The target is a Cupin type-2 domain-containing protein from bacteria.

Target sequence: MDLDKHNLFQAIPANLNDEFFEVIAGNGDVKIERIVSKGHISPDEGWYDQEQHEWVMVLKGAGELTFENGQVVRLLPGEHINIPAHCKHKVSWTQPDEETVWLAVFYS

Starting minibinder sequence: GPPTLSAEEIFEWAAEAAKYLNEGNLKAFNELQQKAAEKGDKVARAALKRLYAKTRGGNDKKITPEEAREVVEKLLAAQ

Predicted starting complex, target first:
């Protein structure tokens, strides 16, 4: 049985016209995604409102989350936050000059 | 900016995106989202992002064709 390793900083499209989403691992209870941004943000209208909790970390670059209550959280590399289910949020800024690599874990 | 897709094309792309999202096919969804952004079509981009948000984070109900159409209709009406 061979187990393959991967690197979250590799296999990023050279031309990122918008956010890039990739499921890395998961099952029926947990989903692990890599998200790559470069100045891309959530839509102007609406909020993410999720059935699962989301633990999210920035590995490279920088990103900013805005919550419905007006709180703004900027995440730098190594920083992470747990977003409870139904806690409305959006990505309000990402570094435009370099790639931001996010690691998101959705769990119940 | 100037529109690059007809309304009919935007409805077709939204239906296609919903299909990919319902199937868990993020690779195909990414490709379509990159194309909409490359063309600079604000309505198509917004529609695709709203459809993604419907399935994000354990929202595992399937997007119906009617829901996909409604997303586009609301965005076009707001223009």

Every structure and binding outcome here is a prediction from a modelled interface, not a measurement.

Do N30F, Q33R and Y52A together improve or worsen predicted binding? They worsen it greatly. In the starting design, binder N30 and Q33 hydrogen-bond to the target backbone at F21 and E19, while binder Y52 rests on target F21 and bonds to E33. The candidate cannot be placed reliably, and no single edit can be blamed. The starting design remains the template for further edits.

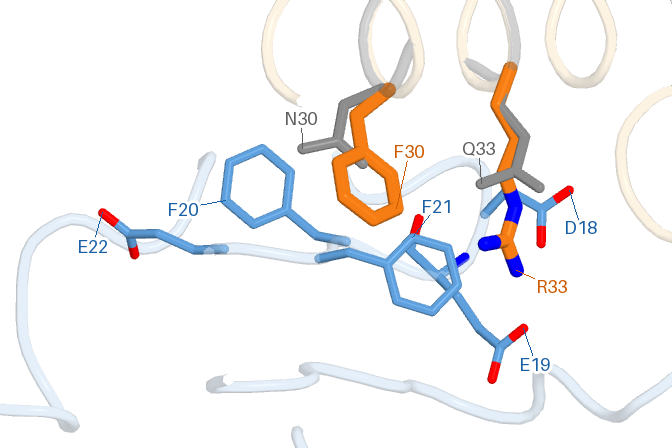
N30F and Q33R on the template's pose near target D18, E19, F20 and F21, with old side chains gray, new ones orange and target residues blue. In every panel, a dashed line is a polar contact in that particular model; the text follows the consensus of the predictions, so the two can differ.

Could you tell me whether L26V, R45D and K49D improve affinity? No, predicted affinity drops. Binder R45 and K49 form salt bridges with target D18, and K49 also with E19. In a shifted pose, binder D45 hydrogen-bonds to target N17, binder D49 sits near the like-charged D18, and binder V26 trades target F21 for V23. Repulsion from this acidic loop plausibly contributes.

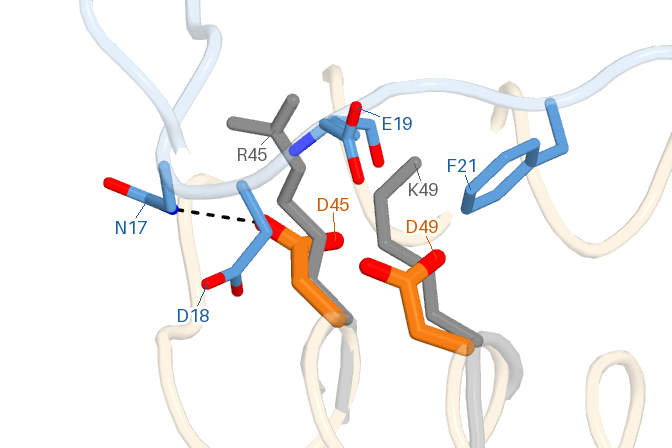
K49D and R45D near target N17, D18 and E19, with the old binder on the new pose.

Would swapping the template for the N30L, Q34N candidate improve our hit? No, it is a predicted setback. Binder N30 and Q34 hydrogen-bond to the target backbone, at F21 and along N17 to E19. A leucine side chain cannot do this, and asparagine may be too short to replace glutamine. The binder docks differently, with its L30 against target V23 and G26 and its N34 lacking a steady partner.

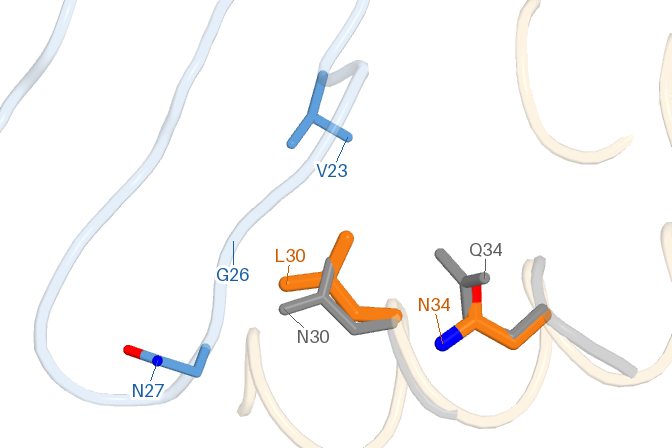
N30L and Q34N near target V23, G26 and N27, with the old binder on the new pose.

What do Q33N and R56M mean for target engagement? Much weaker engagement is predicted. Binder Q33 reaches the backbone of target E19, while binder R56 lies against target Y48 and F106 and bonds to Q50 and E54. One edit shortens a side chain and the other removes a charge, but without a dependable pose the cause stays open.

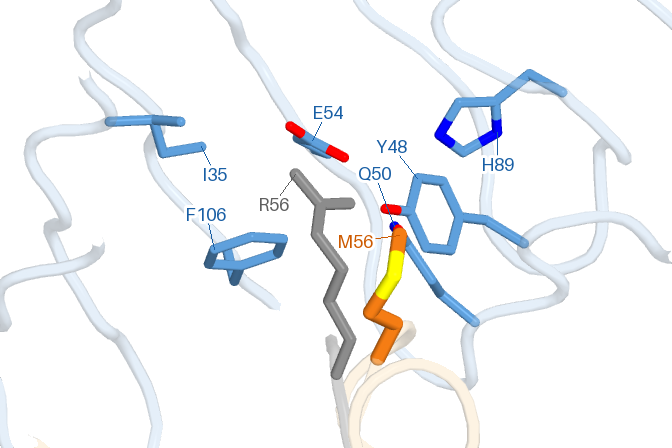
R56M on the template's pose near target Y48, Q50, E54 and F106.

Do A53M and N59S improve or worsen modelled binding? They improve it, and this candidate becomes the template. Binder A53 touches only target Y48, whereas M53 spreads across P43, W47 and Y48. Binder Y52 also gains contact with target Y48, and binder R56 a salt bridge to target E33. Binder position 59 only grazes the target either way, so fuller hydrophobic packing is a likely explanation, though neither edit is tested alone.

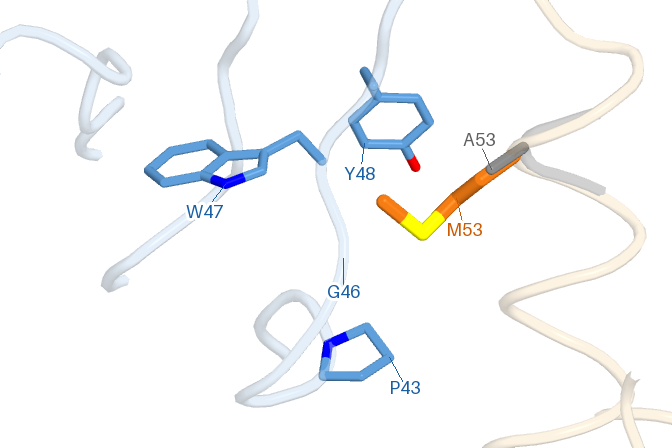
A53M near target P43, W47 and Y48.

Could you say whether Q34E and K61E improve affinity? No, computed affinity falls. Binder E34 hydrogen-bonds to target N15 and N17 but gives up glutamine's bonds to the backbone of D18 and E19, perhaps because a carboxylate lacks the amide's hydrogen-bond donor. Binder position 61 has no lasting target contact before or after, though an indirect effect is possible.

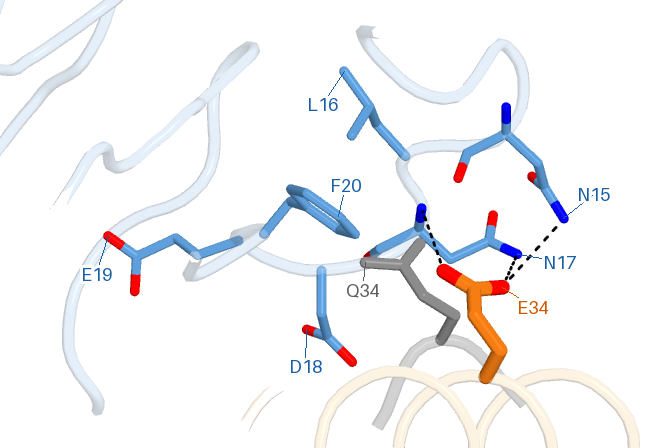
Q34E near target N15, N17, D18 and E19.

Would adopting R50W and G57P improve our hit? No, a large setback is predicted. Binder R50 pairs with target E45, and binder G57 bonds backbone to backbone with target Q52. Proline has no backbone NH and restricts a loop's shape, which could disturb that bond. However, the candidate has no trustworthy pose, and the effects of the edits cannot be separated.

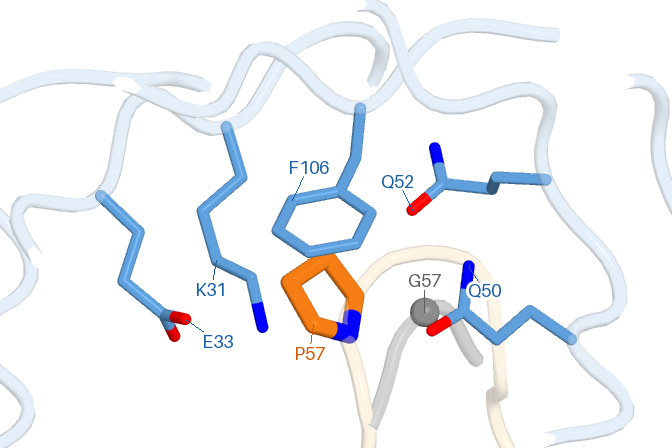
G57P on the template's pose near target Q50, Q52 and F106.

What follows from R56K for target engagement? Weaker engagement is expected. Binder K56 keeps arginine's contacts with target Y48, Q50, E54 and F106 but loses the salt bridge to E33. That loss need not be the cause: lysine may simply suit this partly aromatic site less well than arginine's flat, charged tip does.

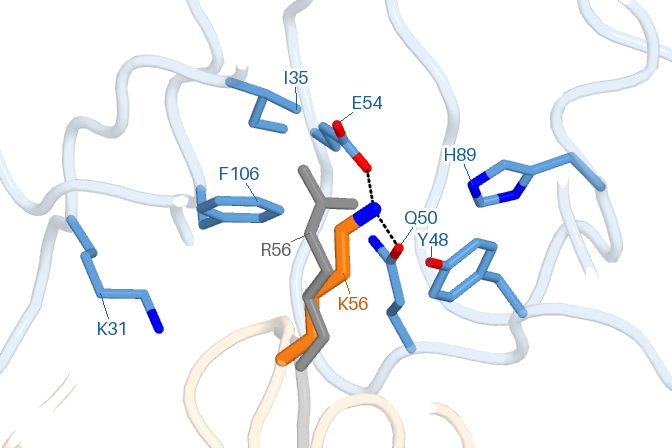
R56K near target Y48, Q50, E54 and F106.

Does R50L improve or worsen predicted binding? It improves it greatly, and the edit joins the template. Binder R50 forms a salt bridge with target E45; L50 gives that up and nestles against both P43 and E45, while binder L75 also comes to touch E45. A compact nonpolar side chain seems to suit this proline-bearing loop better than a long, charged one.

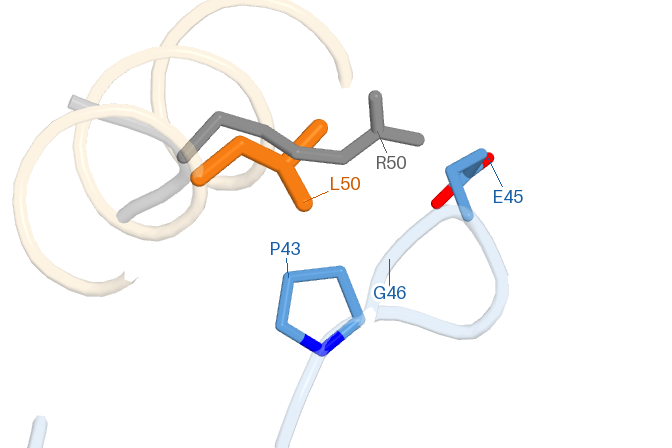
R50L near target P43, E45 and G46.

Can you tell me whether Q33R improves affinity? No, predicted affinity drops sharply. Binder Q33 hydrogen-bonds to target D18, whereas R33 forms salt bridges with D18 and E19 and touches F21. Meanwhile, binder K49 loses its bridge to target D18, and binder R45 its bond to the backbone of target N17. Another arginine may crowd the positive residues already serving this loop.

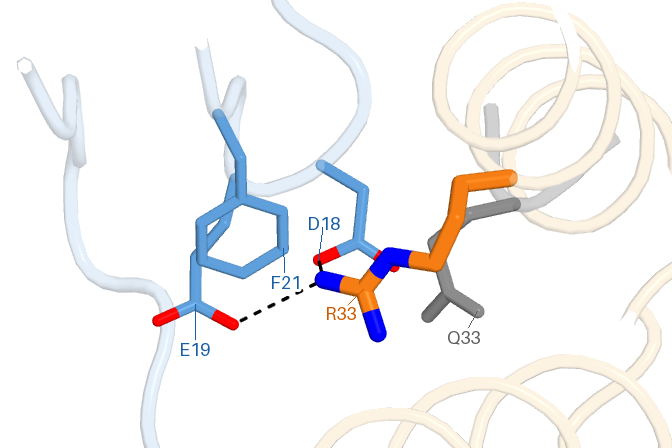
Q33R near target D18, E19 and F21.

Would the A46K candidate be a better hit than the template? No, it is predicted to be a lateral change, so A46 stays. Binder A46 rests on target P43, while K46 instead lies along E45 and forms a salt bridge with it. The new pairing may just offset the lost packing.

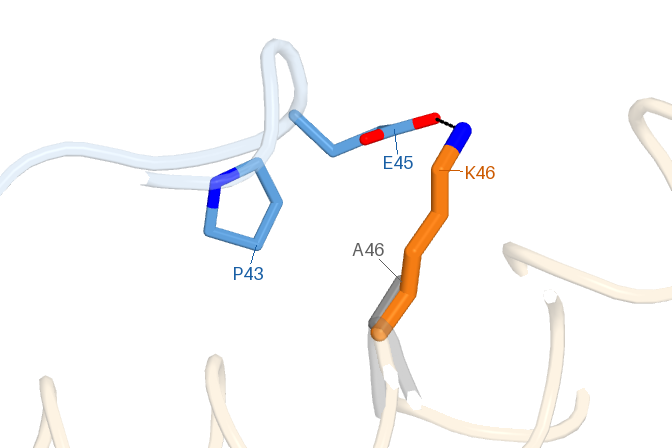
A46K near target P43 and E45.

How do Q34K and R56F affect target engagement? It is predicted to be far weaker. The binder takes a different pose, with K34 against target P13 and F20 instead of bonding to the backbone of N17 to E19. Binder F56 still touches target F106 but leaves Y48, E33 and E54 for D29, K31 and Q52. Either edit could drive the rearrangement.

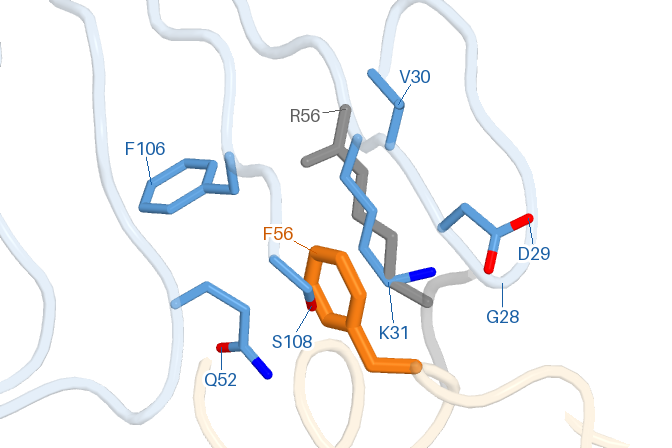
R56F near target D29, K31, Q52 and F106, with the old binder on the new pose.

Does G57F improve or worsen computed binding? It worsens it greatly. The backbone of binder G57 hydrogen-bonds to that of target E51 and Q52, while F57 merely brushes Q52. Glycine's small size and flexibility probably let the loops approach closely enough to pair, which a bulky ring would prevent.

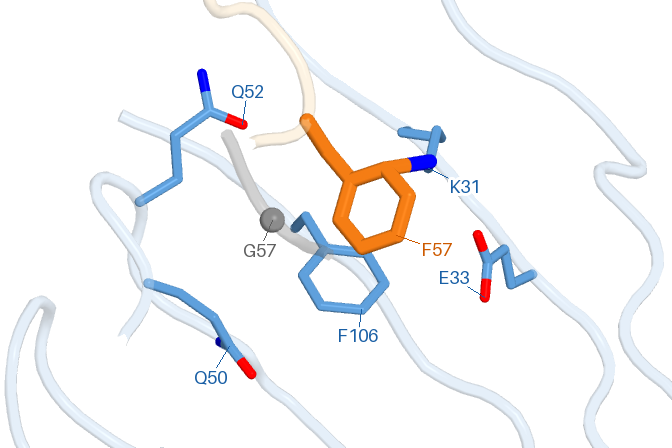
G57F near target Q50, Q52 and F106.

Could you tell me whether A37N and R56L improve affinity? No, modelled affinity falls steeply. Binder A37 sits against target N17, where asparagine would need more room. Leucine cannot make binder R56's salt bridges with target E33 and E54, though these may not be essential. No reliable pose emerges to show which edit matters.

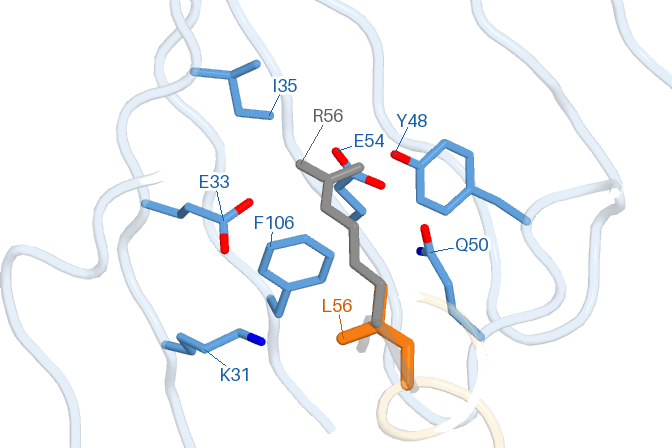
R56L on the template's pose near target E33, Y48, E54 and F106.

Would switching to R56V improve our hit? No, the prediction is about level, and the template keeps R56. Binder V56 loses the salt bridges to target E33 and E54 yet fits against Y48, Q50 and F106, while binder L26 and A37 gain contacts with target V23 and D18. Positive charge thus seems dispensable here, and the contacts do not explain why lysine fares worse than valine.

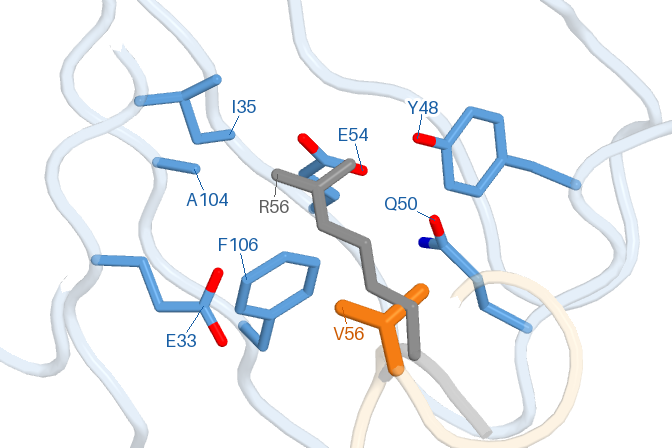
R56V near target E33, Y48, Q50, E54 and F106.

What is the consequence of F29R, G58N and S59P for target engagement? Stronger engagement is predicted, and all three edits are kept. Where binder G58 only skims the target, N58 hydrogen-bonds to the backbone of target D49 and E51 and leans on Q50 and E51. Binder P59 adds contact with target Q52 and may stiffen its own loop. Binder R29 largely gives up phenylalanine's contact with target F21. The new loop contacts plausibly account for the gain, but no edit is isolated.

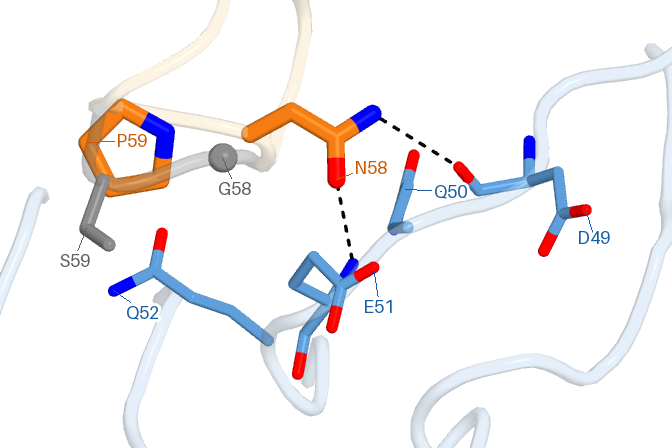
G58N and S59P near target D49, Q50, E51 and Q52.

Which candidate is best overall? The one carrying F29R, R50L, A53M, G58N and P59 in place of the original N59. It has a confidently modelled interface and is predicted to bind far better than the starting design.

Its sequence: GPPTLSAEEIFEWAAEAAKYLNEGNLKARNELQQKAAEKGDKVARAALKLLYMKTRGNPDKKITPEEAREVVEKLLAAQ

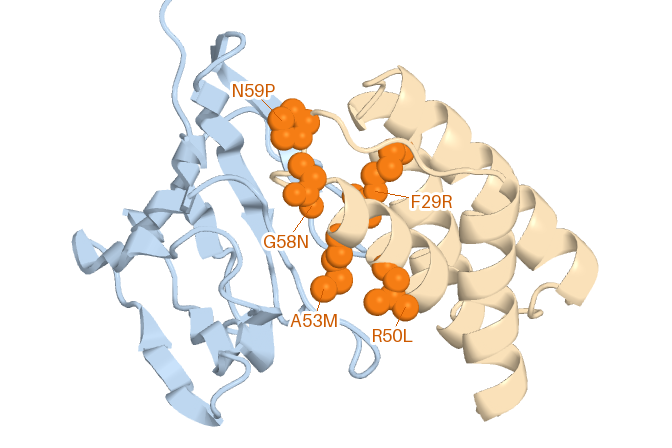
The final complex, with the target pale blue, the binder pale orange and side chains that differ from the start as orange spheres.

What does this target want from a binder? At the target's acidic N17 to E19 loop and the adjoining F20 and F21, the predictions favor hydrogen-bonding amides at binder positions 30, 33 and 34, supported by positive R45 and K49, with binder L26 and Y52 against target F21. Over target P43, W47 and Y48, they favor nonpolar side chains: most clearly leucine at binder position 50, and probably methionine at 53. Along target D49 to Q52, they favor a closely fitting binder loop of G57, N58 and P59, preceded by arginine or valine at 56 against target Y48 and F106.

The predictions disfavor arginine at binder position 33, lysine at 56 and a bulky ring at 57. Less certainly, because those edits come in combinations, they also disfavor acids at 45 and 49 and replacing N30 or Q34. Across these candidates, close packing and hydrogen bonds to the target backbone appear to count for more than extra salt bridges.